Tuning a minibinder against a DUF721 protein, swap by swap

The target is a DUF721 domain-containing protein from Bacteroidales, possibly just one domain of it.

Target sequence: MERKDSQSIGDVLRLAFQENCMQGRLDECRAVDIWPEIVGPAIAVQCRRPFVAKGIMTVGVPNASLRNELSMNRSLLIRAINRHLGKETVTQIRFVSG

Starting minibinder, 82 residues: SLPIEAWFDGDNFVVRFEGKDLSARLRKIAELEYVADIEESDGGKFLLKIVQDPDDPSLIDLIAYDTNGRLTAALMMRLVPQ

A model of the two together, with the target as the first chain:
Amino acid sequence: MERKDSQSIGDVLRLAFQENCMQGRLDECRAVDIWPEIVGPAIAVQCRRPFVAKGIMTVGVPNASLRNELSMNRSLLIRAINRHLGKETVTQIRFVSG
Amino acid sequence: SLPIEAWFDGDNFVVRFEGKDLSARLRKIAELEYVADIEESDGGKFLLKIVQDPDDPSLIDLIAYDTNGRLTAALMMRLVPQ
């Protein structure tokens, strides 16, 4: 079989990450990943996947009573997230019904 | 910036680079979330996660996790129009 000079999708993706990785976006993606650890699995399953943009984390919480309880603890949650990340990544959390 | 185009083709994530199309098989793990096991030519491995923006499905995050599950890189890009 003829030997091919092959470039895998992994090679191309690695180059793209090296060229375009945004540290801020990396930190925001980490914030989303740790949400279940911060609030625990029982609460996390009642939440939609959080979305972070410009330091604002938006979390959909269909249950109104839970949404209110989380809102009352907003500052504590922000501190816990940022302490886990070791950086001041999240500056605000918005809890929405969807 | 690197001249990469990307799109979904069925269950595959396709990347066009320097006139070549390369693909990886996706597994859907949640609404708007997909993963693929990626191997580099040198034998390196990572997990790729793709997350679509809930307000704009053409906008995605590409996220890399190492074999220990640590998030190591992320970038945002726009898919080629369908």
């Amino acid at each position: 079989m003829e030997r091919k000079d092959s470039q895998s999708i992994g090679d191309v993706l690695r180059l793209a990450f090296q060229e375009n990785c945004m540290q801020g976006r990396l930190d925001e993606c980490r914030a989303v990943d740790i949400w279940p650890e911060i609030v625990g699995p029982a609460i996390a399953v009642q939440c939609r996947r959080p979305f972070v943009a410009k330091g604002i984390m938006t979390v959909g919480v269909p249950n109104a009573s839970l949404r209110n309880e989380l809102s009352m603890n907003r500052s504590l949650l922000i501190r816990a997230i940022n302490r886990h990340l070791g950086k001041e990544t999240v500056t605000q959390i918005r809890f929405v019904s969807g | 910036s690197l001249p990469i185009e990307a799109w979904f083709d069925g269950d595959n994530f396709v990347v066009r680079f320097e006139g070549k199309d390369l693909s990886a098989r996706l597994r859907k793990i949640a609404e708007l979330e997909y993963v693929a096991d990626i191997e580099e030519s040198d034998g390196g491995k990572f997990l790729l996660k793709i997350v679509q923006d809930p307000d704009d499905p053409s906008l995605i995050d590409l996220i890399a996790y190492d074999t220990n599950g640590r998030l190591t890189a992320a970038l945002m890009m726009r898919l080629v129009p369908q």

The site is mostly helical. It combines the target's hydrophobic I9, V12, L13, L15, F17, L26 and C29 with charged residues such as D11, R14, R25 and D33, and extends to R49 in a loop and F51 on a strand.

All structures and binding effects here are predicted by a model, not measured in experiments. Each trial is built on, and compared with, the best design so far, called the baseline.

Trial 1 is L2I, in a binder loop where leucine rests against target L15, A16 and E19. Computed binding goes up, and the swap is kept. Isoleucine has the same partners, so its branching may simply fit them better. Elsewhere, binder E40 gains contact with target R14.

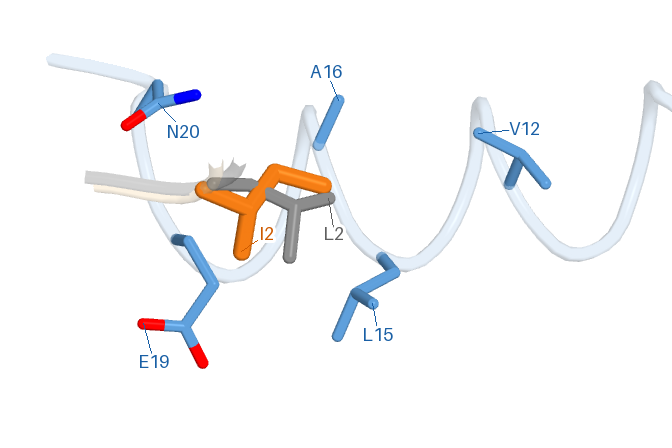
L2I, with the old side chain in gray, the new one in orange, and target V12, L15, A16, E19 and N20 in blue. These views use one predicted model apiece and draw its polar contacts as dashes; the discussion ignores those that don't recur across predictions.

Trial 2 combines E39A/E40D/A74R. Binder E39 hydrogen-bonds through its backbone to target S8, E40 forms a salt bridge with target R14, and A74 touches target L26 and C29. The set is predicted to be strongly deleterious and is dropped. The S8 bond and R14 bridge survive, but R74 trades alanine's packing for a backbone hydrogen bond to target N20, and binder E33 loses its salt bridge to target R49. Arginine may be too bulky here, though no single swap can be blamed.

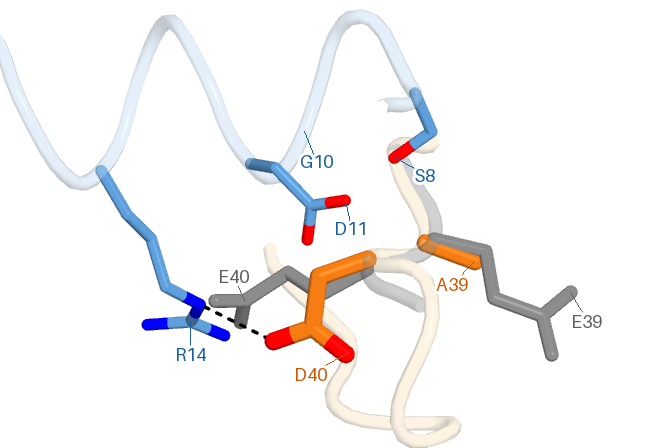
E40D and E39A near target S8, G10, D11 and R14, with the old binder overlaid on the new pose.

In trial 3, D53H changes a binder loop residue with no consistent target contact. The swap is expected to enhance affinity and joins the baseline. Histidine lies against target F51, whose aromatic ring probably suits another ring better than a carboxylate.

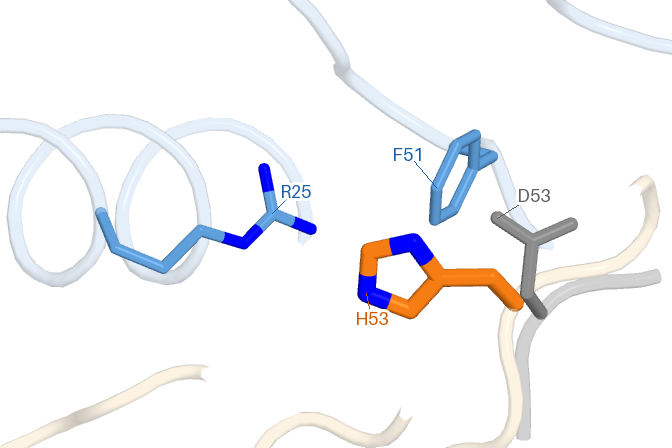
D53H with target R25 and F51.

Trial 4, L22K, replaces a strand leucine that touches target Q7, I9 and V12. Computed binding holds about level, so the baseline stays. Lysine gives up V12, keeps the other partners and hydrogen-bonds to the Q7 backbone, perhaps an even trade.

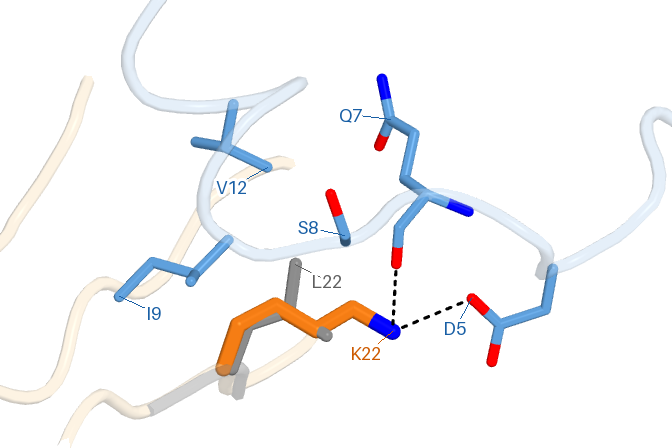
L22K beside target Q7, I9 and V12.

Trial 5 is P54V, at a loop proline that leans on target F51. Computed binding goes down, and proline stays. Valine makes no lasting contact with the target, suggesting that the proline ring supplies useful packing and may also hold the loop in shape.

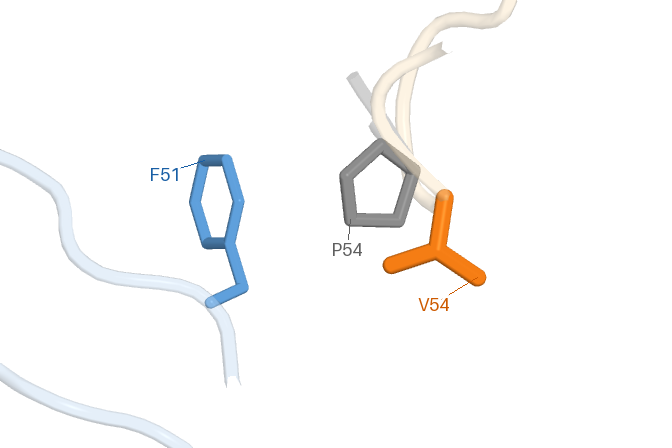
P54V next to target F51.

Trial 6 makes L75I, where the binder's strand meets target A16, F17 and N20. The swap is predicted to be neutral and is not kept. Isoleucine retains those neighbors and adds target C21, so either hydrophobic shape seems to serve.

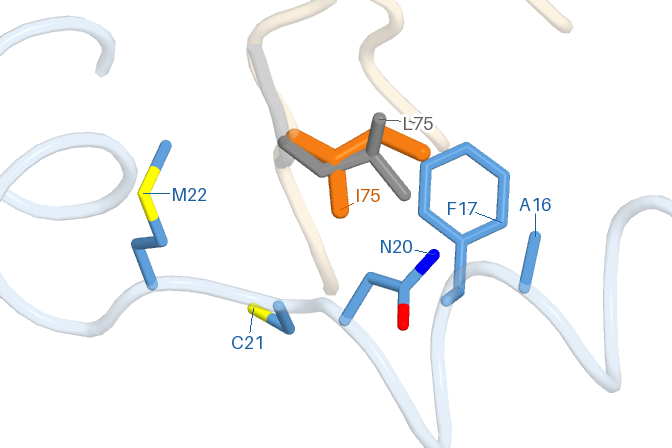
L75I among target A16, F17, N20 and C21.

In trial 7, D61S replaces a strand aspartate that forms a salt bridge with target R25 and touches C29. This is expected to reduce affinity sharply, so aspartate remains. Serine loses both partners and only grazes target F51. The missing charge pair is the likely cause, although contacts also shift elsewhere.

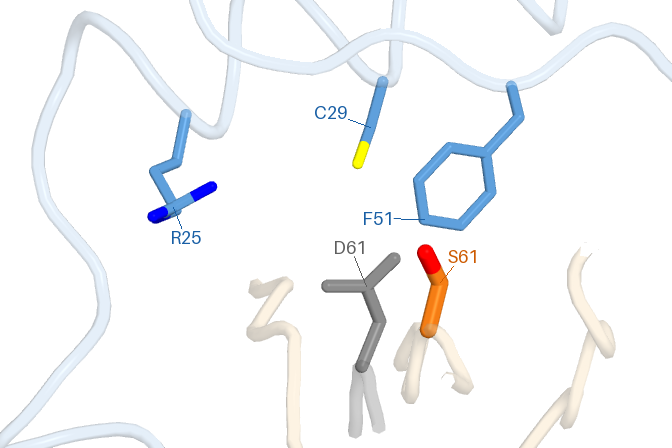
D61S with target R25, C29 and F51.

Trial 8 groups the strand swaps F17E/E39D/V51T. The binder's F17 covers target V12 and L15, its E39 backbone bonds to target S8, and its V51 touches target R49. Computed binding falls, and the set is discarded. E17 holds only V12, while D39 and T51 merely brush the target. Weaker hydrophobic packing is a plausible reason, but the individual effects cannot be separated.

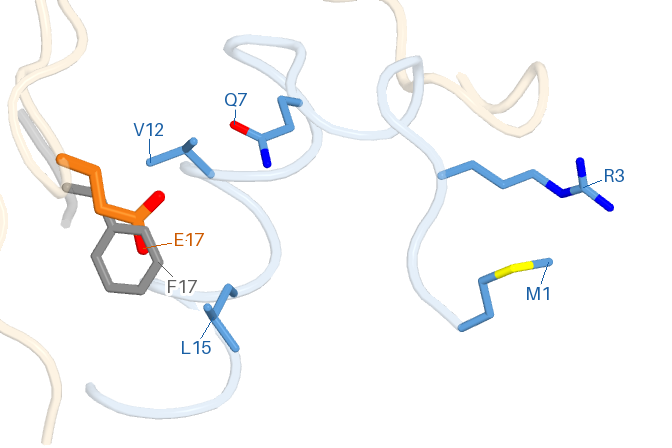
Binder swap F17E near target Q7, V12 and L15.

Trial 9, F46M, changes a strand residue lying against target G10, L13 and R14. Predicted affinity is essentially unchanged, and phenylalanine stays. Methionine contacts target R14 and F17 instead, so a flexible hydrophobic chain can apparently stand in for the ring.

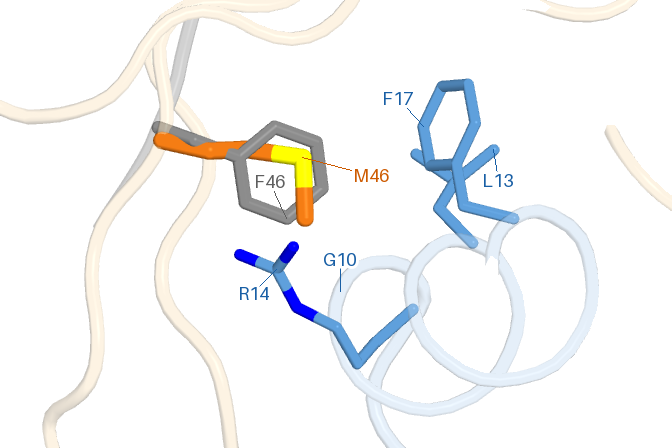
F46M among target G10, L13, R14 and F17.

Trial 10 is I4V, at a loop position that only skims target V12, A16 and N20. The prediction is neutral, leaving the baseline as it is. Valine settles against V12, and the deleted carbon seems to matter little.

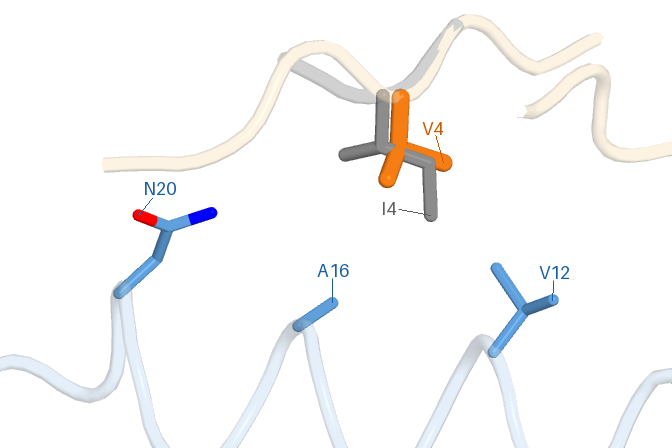
I4V with target V12, A16 and N20.

Trial 11 tries A74Y, where the strand alanine sits against target L26. Computed binding drops steeply, and the swap is set aside. Tyrosine hydrogen-bonds to target R25 and touches R25 and C29, but L26 is lost, as are contacts that other binder residues make with target L13, N20 and R49. The large ring probably disturbs how the whole binder sits.

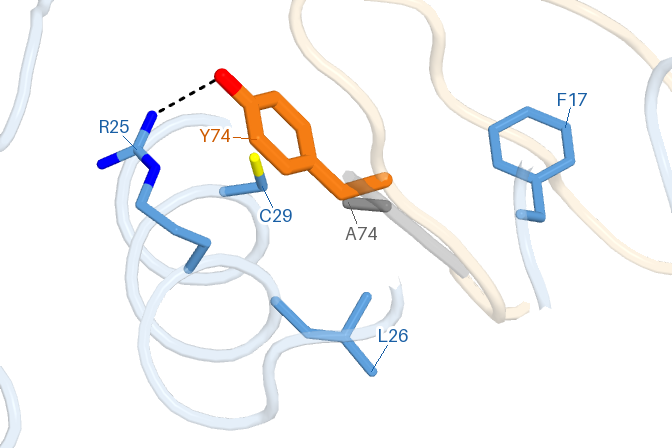
A74Y near target F17, R25, L26 and C29.

In trial 12, A24V changes another strand alanine, this one touching target I9. The swap is predicted to be beneficial and is carried forward. Valine still meets I9, and its extra carbons may fill the space there more snugly. Its branched shape also generally suits strands.

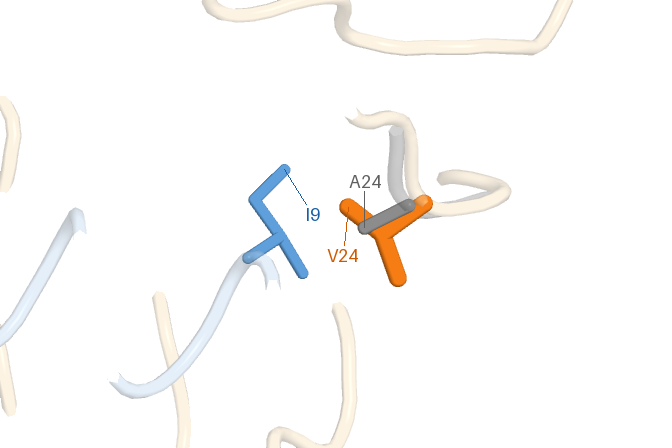
A24V beside target I9.

Trial 13 combines L22K/I63M/L75F, all on strands. Binder L22 touches target I9 and V12, I63 touches target C29, and L75 meets target A16, F17 and N20. Computed binding rises, and all three enter the baseline. K22 keeps I9 and bonds to the target's Q7 backbone, M63 and F75 inherit their predecessors' partners, and binder A73 gains target C21. L22K alone is predicted to be neutral on an earlier baseline, so better hydrophobic fit at 63 or 75 is plausible, but the credit belongs to the set.

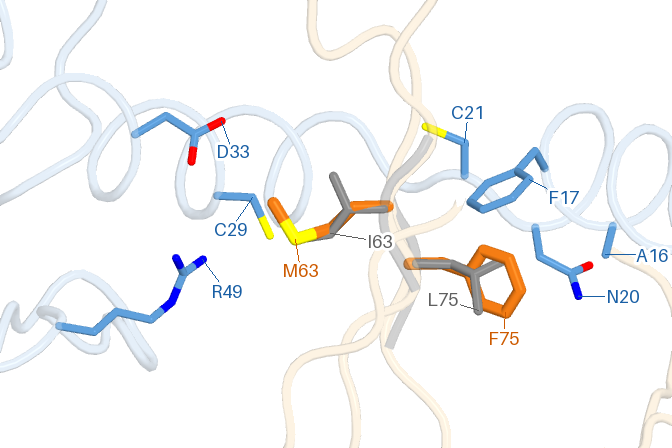
L75F and I63M with target A16, F17, N20, C21 and C29.

Trial 14 is A73I, at a strand alanine nestled against target F17 and C21. It is expected to reduce affinity greatly, so alanine stays. Isoleucine keeps F17 but loses C21, and binder I2 slips off target L15 and A16. There is probably too little room for the larger side chain.

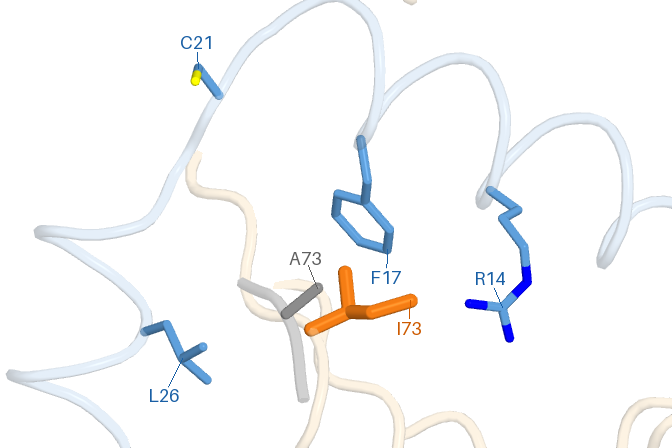
A73I among target R14, F17, C21 and L26.

Trial 15 makes the strand swaps K20N/E33S/F46Y. Binder K20 has no regular target partner, E33 forms a salt bridge with target R49, and F46 rests on target R14 and F17. Together they are predicted to be highly deleterious, and none is kept. The new asparagine stays out of contact, serine loses the bridge, and tyrosine exchanges its packing for a hydrogen bond to the target's G10 backbone. Either loss could contribute.

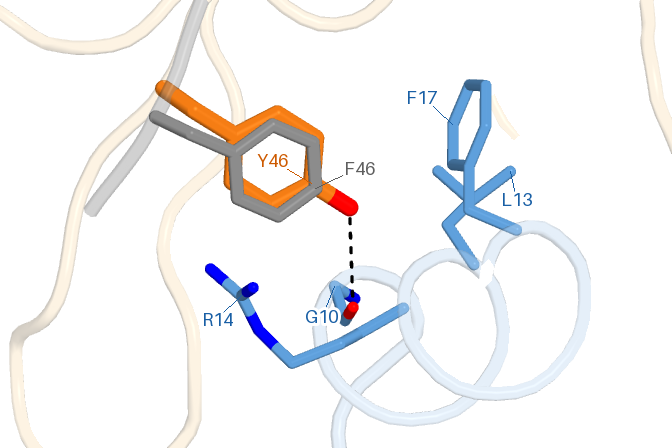
F46Y near target G10, L13, R14 and F17.

In trial 16, M63N replaces the methionine lying against target C29. Computed binding goes down, so methionine remains. Asparagine touches C29 too, and the contacts alone do not explain the result. A shorter, polar side chain may be a poorer match for this largely nonpolar partner.

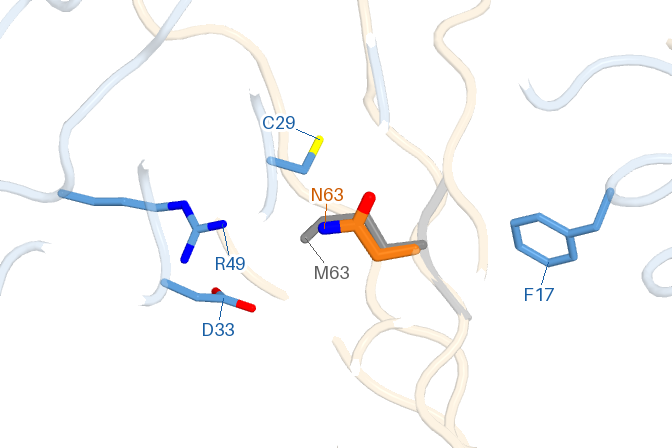
M63N with target F17, C29, D33 and R49.

Trial 17 is F13L, at a binder strand residue in only glancing contact with target I9 and L13. Predicted affinity falls sharply, and the swap is rejected. Leucine has no persistent target contact, and binder I2 loses target L15, E19 and N20. The ring may support the binder's own core and so position other residues indirectly.

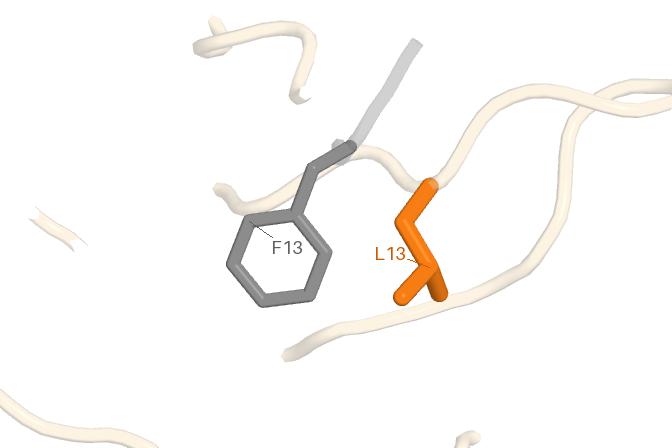
F13L, with the old binder overlaid on the new pose and no target residue near enough to show.

The best design overall comes from trial 13 and carries L2I/L22K/A24V/D53H/I63M/L75F. Its computed binding is far above that of the start, and its interface is predicted with confidence.

Final sequence: SIPIEAWFDGDNFVVRFEGKDKSVRLRKIAELEYVADIEESDGGKFLLKIVQHPDDPSLIDLMAYDTNGRLTAAFMMRLVPQ

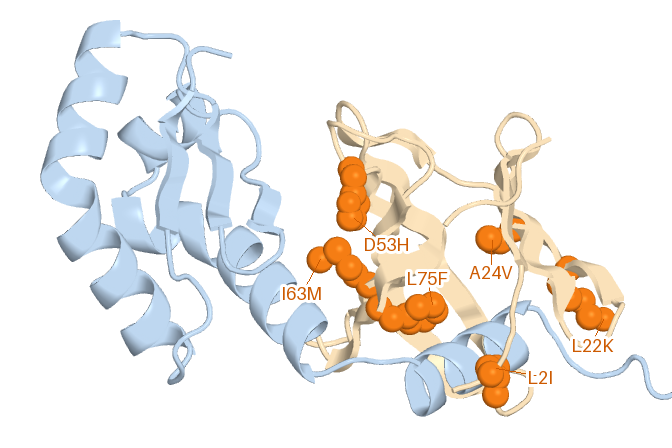
The whole final complex, with the target in pale blue, the binder in pale orange and side chains that differ from the start as orange spheres.

For this target, the predictions favor hydrophobic side chains fitted closely to the helices. On the binder, that means isoleucine at 2 against target L15 and A16, valine at 24 against target I9, and a nonpolar residue at 63 against target C29. Target F17 is surrounded by binder positions 46, 48, 62, 64, 73 and 75, of which 46 and 75 accept more than one hydrophobic shape. Binder H53 and P54 are the preferred partners for target F51.

Around this packing, the predictions favor aspartate at binder position 61 to pair with target R25. Binder E33 and E40 form salt bridges with target R49 and R14, and binder F17 covers target V12 and L15, but these are changed only in groups, so their individual value is less certain.

The predictions argue for keeping binder positions 73 and 74 small, retaining the ring at 13, and avoiding a short polar residue at 63. They also caution against giving up close packing for a new hydrogen bond, a trade that at best breaks even in the single swaps seen here.